The target is a MoaD/ThiS family protein from Actinomycetes, possibly a single domain of it. The binder is an 88-residue helical miniprotein.

Target sequence: MKVRIPATLSQDGRPGLIDVQVPAAGTVGAVLAGLETVVPGATRKIVDEGGRPFRYVNLYVNGDDVRERSGLDTPVREGDELLILPAISGG

Starting binder: SEELERAADRLLDSYIPDEEFIRKAEELGKKAEASPSPRIRRFARETAAKVERQFPDPAFRAFLFAAYMYVEAKRERKREEEEAAESQ

The site spans a largely hydrophobic strand surface on the target (Pro6, Leu17, Tyr60, Leu83, Leu85, Pro86), the tail around Ile88 and the loop from Arg14 to Gly16. Target Arg4, Asp64, Glu68 and Glu81 add charge. Every structure and binding outcome here comes from prediction, and none has been measured. Each step mutates the working design, the best binder so far, and is compared with it.

## Step 1: Phe63 and Lys74

Q: Binder Phe63 rests against target Pro6, Gly16 and Leu17, and Lys74 against target Asp64's neighborhood at Asn62. What do F63L and K74D do?

A: The variant is predicted to bind worse and is set aside. Leu63 no longer reaches target Pro6, and Asp74 sits near target Asp64. Thinner packing and charge repulsion may both contribute.

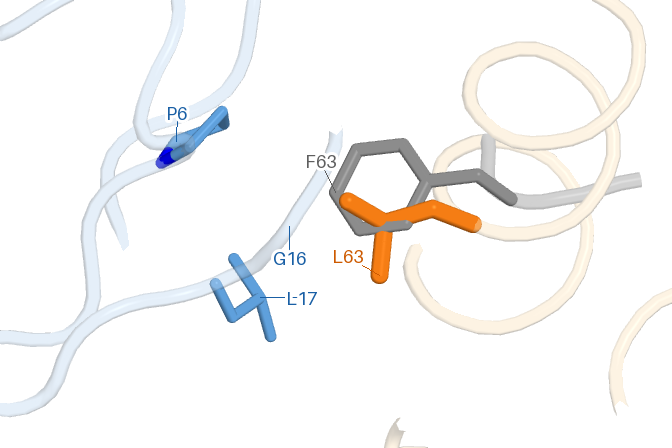
F63L beside target Pro6, Gly16 and Leu17, with the old side chain gray, the new one orange and target residues blue. Throughout, dashed lines are the polar contacts of just the one model drawn; the text counts only contacts that most of the models share.

## Step 2: Lys50 and Tyr68

Q: Binder Lys50 lies along target Ile88 to Gly90. Tyr68 contacts target Tyr60, Leu85 and Ile88, and hydrogen-bonds to Asn58 and the Pro86 backbone. How do K50F and Y68H fare?

A: They bring a large predicted loss. The binder cannot be placed reliably, so there are no contacts to explain it.

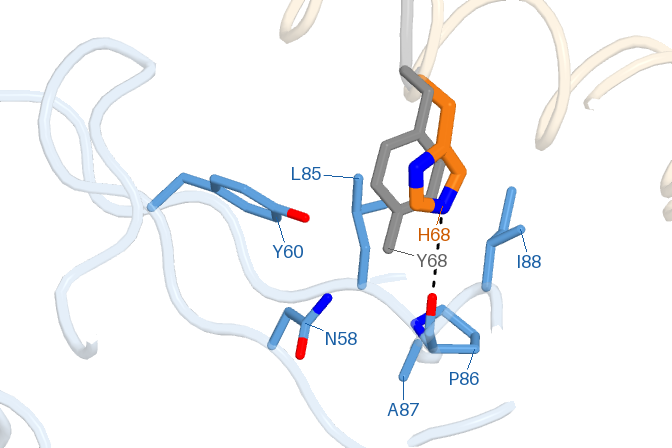
Y68H with target Asn58, Tyr60, Leu85, Pro86 and Ile88.

## Step 3: Lys50 and Lys74

Q: Binder Lys50 follows the target's tail, and Lys74 touches target Asn62. What comes of K50R with K74E?

A: The predicted effect is negative. Arg50 keeps the tail contacts and adds a hydrogen bond to the target's Gly90 backbone, but Glu74 lies near target Glu81. Like charges may again be the cost.

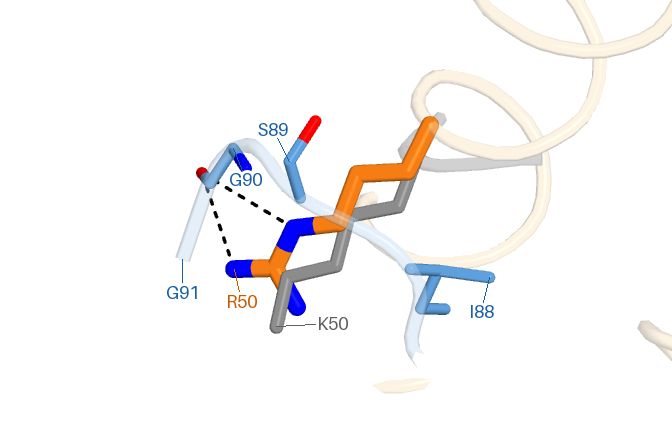
K50R beside target Ile88, Ser89, Gly90 and Gly91.

## Step 4: Asp13 and Ala67

Q: Binder Asp13 forms a salt bridge with target Arg4, close to target Asp19, while Ala67 touches target Leu85. What about D13T and A67P?

A: The pair is computed to be strongly unfavorable. Thr13 gives up the salt bridge. Pro67 still meets target Leu85, but proline lacks the backbone NH a helix needs and probably strains the binder's fourth helix.

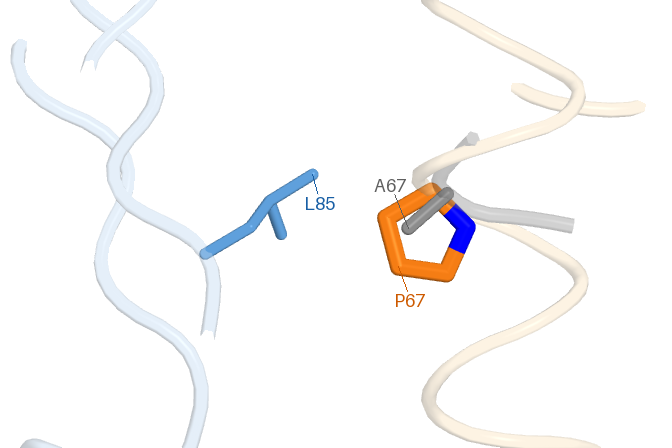
A67P beside target Leu85.

## Step 5: Tyr68 and Lys78

Q: Binder Tyr68 bonds to target Asn58 and Pro86. Lys78 bonds to the target's Asn62 backbone and pairs with its Asp64. What follows from Y68L and K78R?

A: A predicted loss. Leu68 retains target Leu85 and Ile88 but loses Tyr60 and the hydrogen bonds. Arg78 keeps only the salt bridge. Either loss of polar contact could matter.

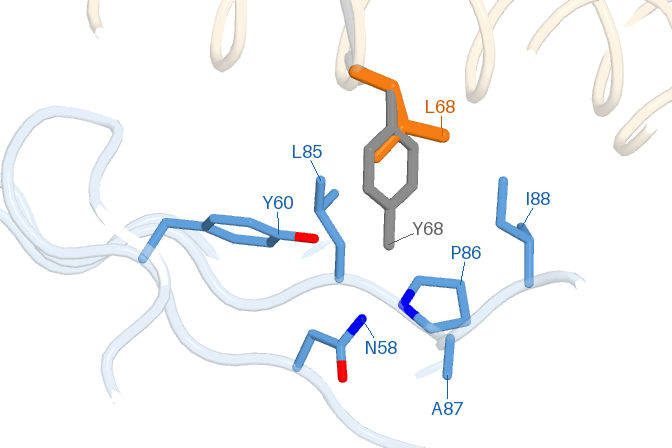
Y68L with target Asn58, Tyr60, Leu85, Pro86 and Ile88.

## Step 6: Lys50 and Ala67

Q: With binder Lys50 on the target's tail and Ala67 on target Leu85, how do K50R and A67L compare?

A: This design is predicted to bind worse. Arg50 touches what lysine did, while Leu67 trades target Leu85 for Leu17 and Leu83. The larger side chain may disturb a close fit.

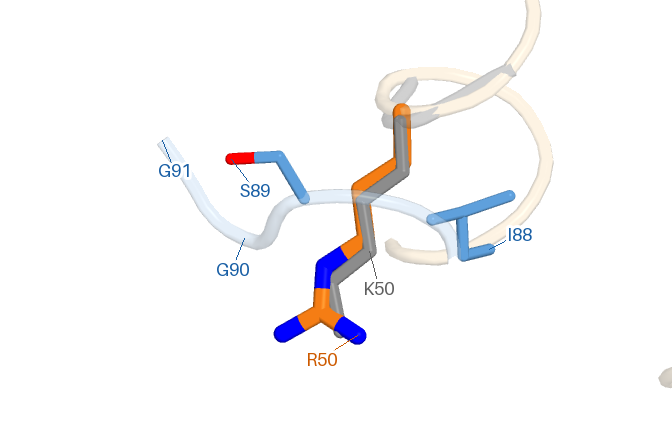
K50R with target Ile88 through Gly91.

## Step 7: Asp13 and Tyr68

Q: Binder Asp13 pairs with target Arg4, and Tyr68 bonds to target Asn58 and Pro86. What do D13Q and Y68F do?

A: The predicted effect is negative. Gln13 only grazes target Arg4. Phe68, without a hydroxyl, keeps target Leu85 and Ile88 but loses Tyr60 and the hydrogen bonds. Both mutations plausibly contribute.

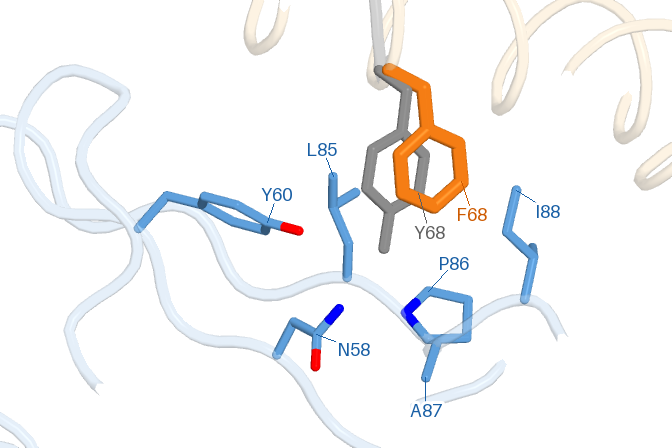
Y68F with target Asn58, Tyr60, Leu85, Pro86 and Ile88.

## Step 8: Ala67 and Arg75

Q: Binder Ala67 touches target Leu85, and Arg75 forms a salt bridge with target Glu68. How do A67E and R75F fare?

A: The variant is predicted to bind far worse, and no dependable arrangement emerges. Placing a charge among the target's leucines is a plausible cause, as is removing the salt bridge.

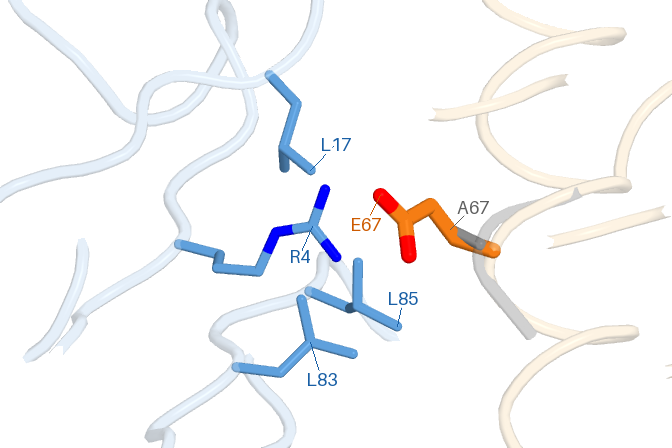
A67E with target Arg4, Leu17, Leu83 and Leu85.

## Step 9: Arg53 and Leu64

Q: Binder Arg53 brushes target Ser89, and Leu64 sits against target Pro86. What comes of R53Y and L64E?

A: They are computed to be unfavorable. Tyr53 stays marginal, Glu64 still meets target Pro86, and binder Gln54 shifts from target Ser89's side chain toward Ala87. A carboxylate probably suits this nonpolar spot poorly.

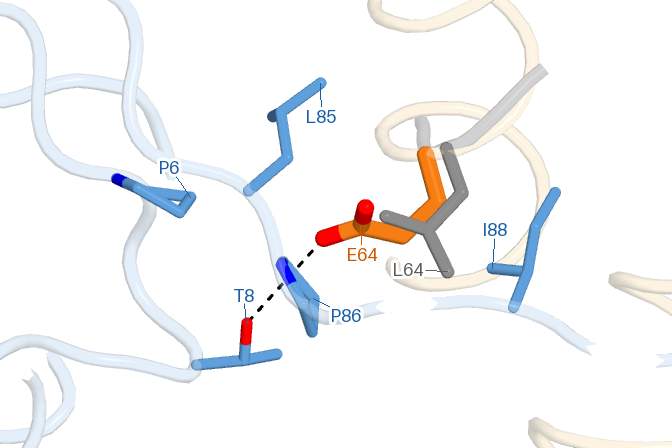
L64E with target Pro6, Thr8, Leu85, Pro86 and Ile88.

## Step 10: Phe55 and Tyr68

Q: Binder Phe55 and Tyr68 both touch target Ile88, and Tyr68 also bonds to target Asn58 and Pro86. What about F55V with Y68F?

A: The result is a predicted loss. Val55 falls short of the target, and Phe68 again lacks the hydrogen bonds. The hold on the target's tail may loosen.

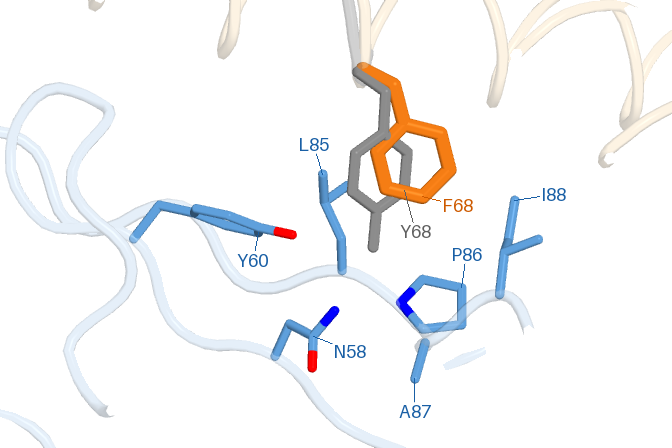
Y68F among target Asn58, Tyr60 and Leu85 through Ile88.

## Step 11: Ser14 and Tyr15

Q: Binder Ser14 has no lasting contact, while Tyr15 lies against target Pro15 and Gly16. What do S14A and Y15D do?

A: The variant is predicted to bind better and becomes the working design. Both new residues only skim target Arg14, but binder Asp18 and Phe21 now reach target Pro15. Removing the bulky ring may let the loops settle together, and aspartate should suit the nearby arginine. Neither mutation can be credited alone.

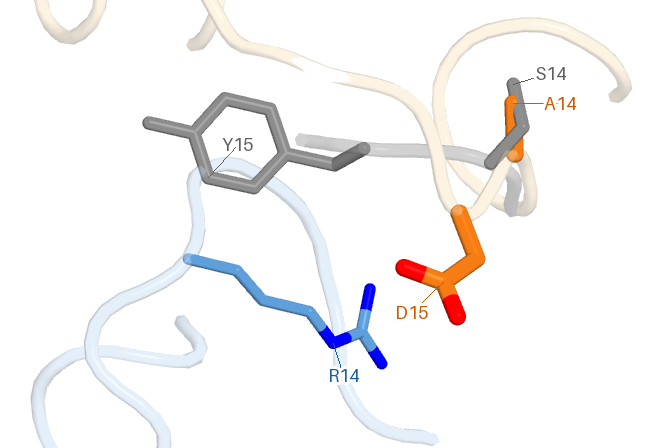
Y15D and S14A near target Arg14, with the old binder laid onto the new pose.

## Step 12: Asp18 and Tyr70

Q: Binder Asp18 touches target Pro15. Tyr70 bonds to target Arg4 and Glu81 and rests on Leu83. How do D18E and Y70R fare?

A: The predicted effect is negative. Glu18 keeps its contact. Arg70 forms a salt bridge with target Glu81, but loses Leu83 and approaches the positive Arg4. A neutral hydroxyl probably fits better between opposite charges.

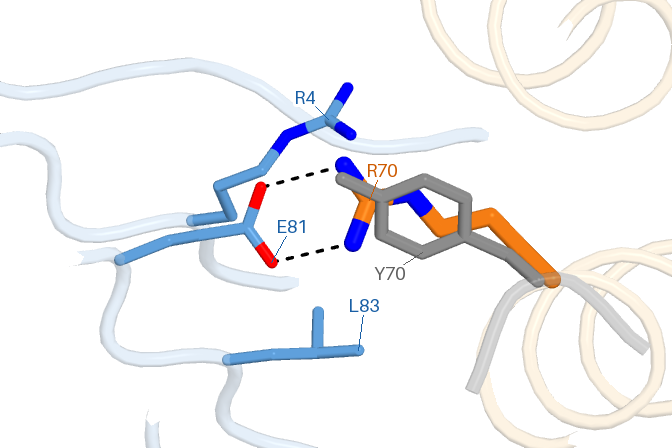
Y70R with target Arg4, Glu81 and Leu83.

## Step 13: Phe55 and Tyr68

Q: Binder Phe55 covers target Ile88, and Tyr68 reaches from there to target Asn58 and Tyr60. What follows from F55S and Y68D?

A: Predicted binding is about unchanged, and the working design stays. Ser55 loses touch with the target, and Asp68 keeps only target Ile88. Binder Asp15, Phe21 and Phe63 gain contacts, which may compensate, but the tie is not well explained. It shows that Tyr68 is not indispensable in these models.

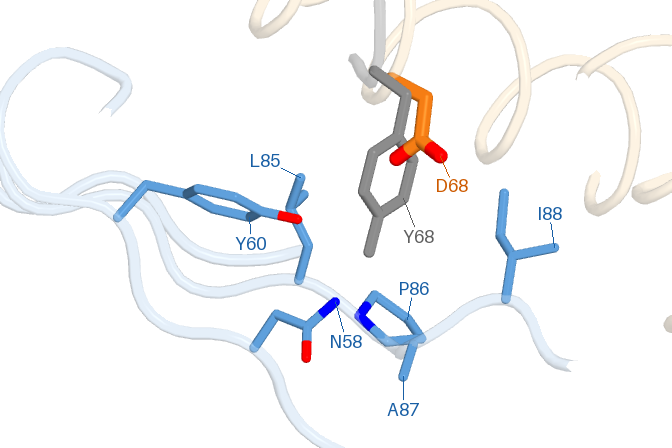
Y68D with target Asn58, Tyr60, Leu85, Pro86 and Ile88.

## Step 14: Ala14 and Phe63

Q: Binder Ala14 skims target Arg14, and Phe63 spans target Pro6 and Pro15 to Leu17. What about A14R and F63D?

A: They give a predicted loss. The binder's new arginine grazes target Pro15. Asp63 bonds to the target's Gly16 backbone but loses Pro6 and Leu17, probably a poor trade for hydrophobic cover.

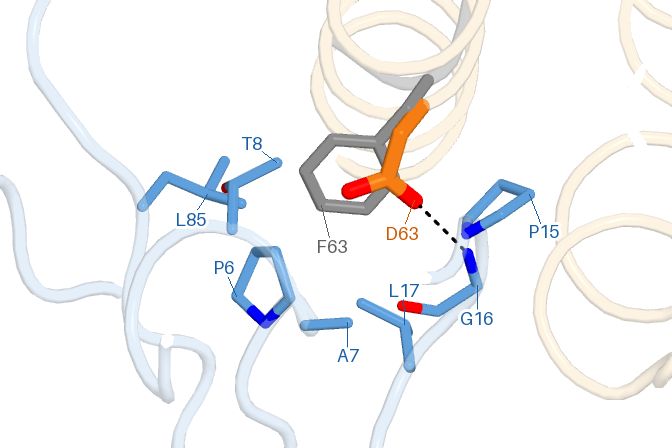
F63D with target Pro6, Pro15, Gly16, Leu17 and Leu85.

## Step 15: Ala67 and Arg75

Q: Binder Ala67 touches target Leu85, while Arg75 lies against target Gly63 and pairs with Glu68. What do A67L and R75F do?

A: The pair is computed to be unfavorable. Leu67 contacts target Leu17, Leu83 and Leu85, and Phe75 lies on target Gly63 and Asp64 with no salt bridge. Crowding or the missing charge may outweigh the extra packing.

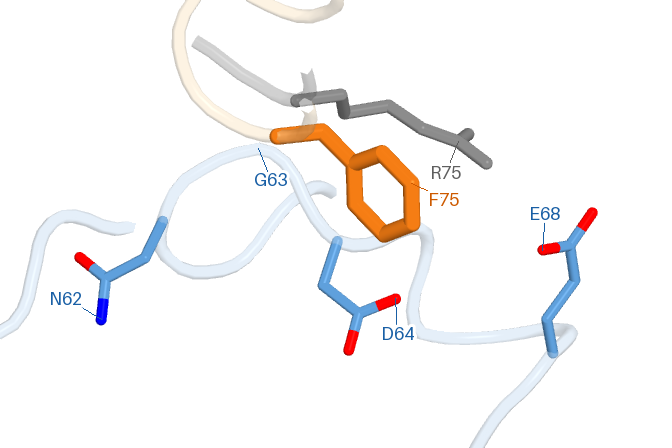
R75F with target Asn62, Gly63, Asp64 and Glu68.

## Step 16: Pro36 and Lys50

Q: Binder Pro36 makes no consistent contact, and Lys50 runs along target Ile88 to Gly90. How do P36K and K50A fare?

A: They bring a predicted gain and join the working design. Lys36 stays off the target, and Ala50 just brushes target Ile88. Elsewhere, binder Ile16, Asp18 and Phe21 engage target Arg14, with Asp18 forming a salt bridge. Similar contacts arose in step 15, so they do not settle the cause. The tail apparently needs no long side chain at binder position 50.

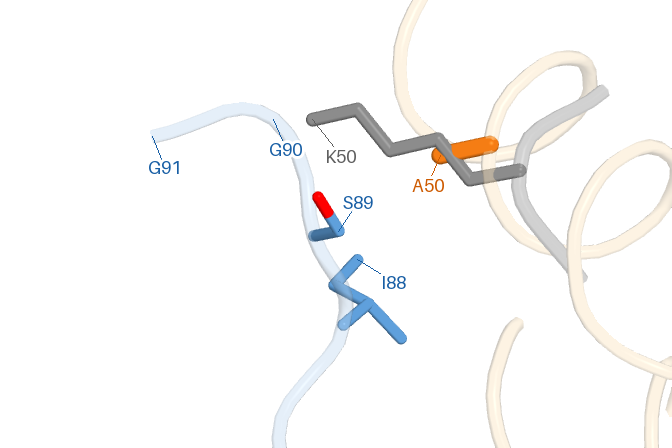
K50A beside target Ile88, Ser89, Gly90 and Gly91.

## Step 17: Phe63 and Leu64

Q: Binder Phe63 covers target Arg14 to Leu17, and Leu64 touches target Pro86 and Ile88. What comes of F63N and L64R?

A: The variant is predicted to bind worse. Asn63 keeps only target Pro15 and Gly16, and Arg64 only target Pro86. The salt bridge to target Arg14 also goes. Polar groups seem ill suited to this hydrophobic patch.

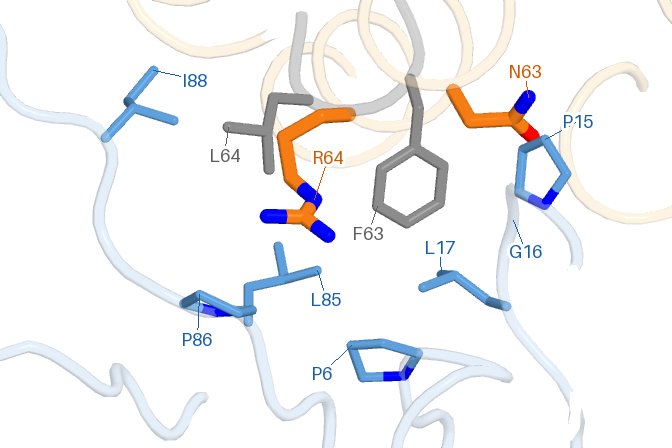
F63N and L64R with target Pro6, Pro15, Gly16, Leu17, Pro86 and Ile88.

## Step 18: Ala7 and Lys74

Q: Binder Ala7 has no regular contact, and Lys74 touches target Asn62. What do A7E and K74M do?

A: The predicted effect is positive, and both are kept. Glu7 stays clear of the target, while Met74 preserves the contact with target Asn62. Binder Leu12 gains a backbone hydrogen bond with target Leu17, and Ala14 bonds to target Arg14 as Asp18's salt bridge is lost. Methionine may offer lysine's reach without the repulsion of an acid, though its contribution is not isolated.

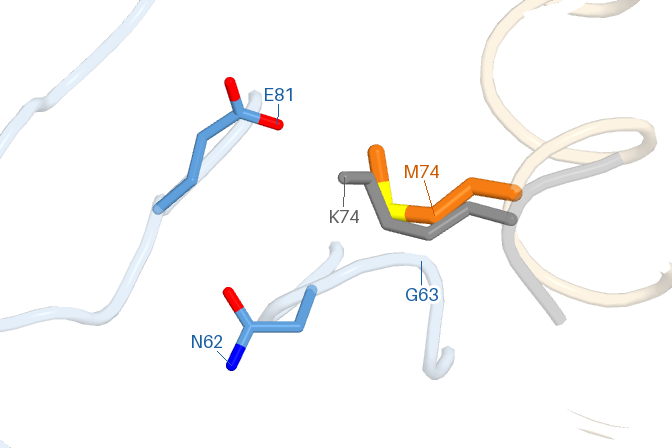
K74M with target Asn62, Gly63 and Glu81.

## The resulting design

The best design comes from step 18 and carries A7E, S14A, Y15D, P36K, K50A and K74M. It is predicted to bind far better than the start, with a confidently modelled interface.

Final binder: SEELEREADRLLDADIPDEEFIRKAEELGKKAEASKSPRIRRFARETAAAVERQFPDPAFRAFLFAAYMYVEAMRERKREEEEAAESQ

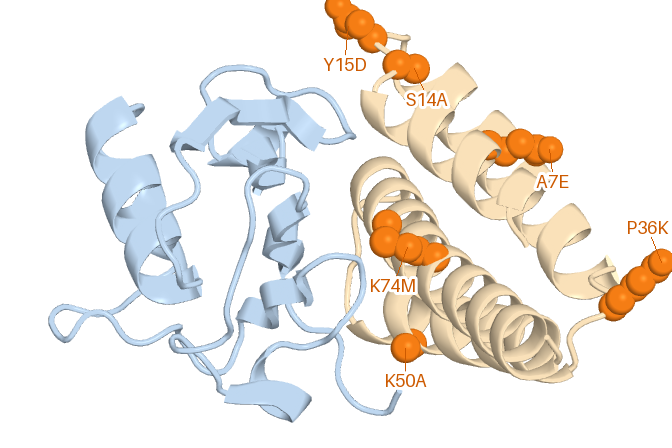
The final complex, with the target pale blue, the binder pale orange and side chains that differ from the start as orange spheres.

## What this target wants

The predictions favor a hydrophobic center on the binder's fourth helix: Phe63 over target Pro6 and Leu17, Leu64 against target Pro86, and a small Ala67 against target Leu85. Binder Tyr68 and Tyr70 combine packing with hydrogen bonds, although one variant lacking Tyr68 holds level.

Around that center, they favor binder Asp9 and Asp13 facing target Arg4, and binder Arg75 and Lys78 facing target Asp64 and Glu68. The gains come with small residues at binder positions 14, 15 and 50, and neutral methionine at 74.

The predictions disfavor shrinking binder Phe63, charge at 64, proline or larger side chains at 67, acids at 74 and arginine at 70. Because mutations always come in pairs here, each preference is an inference.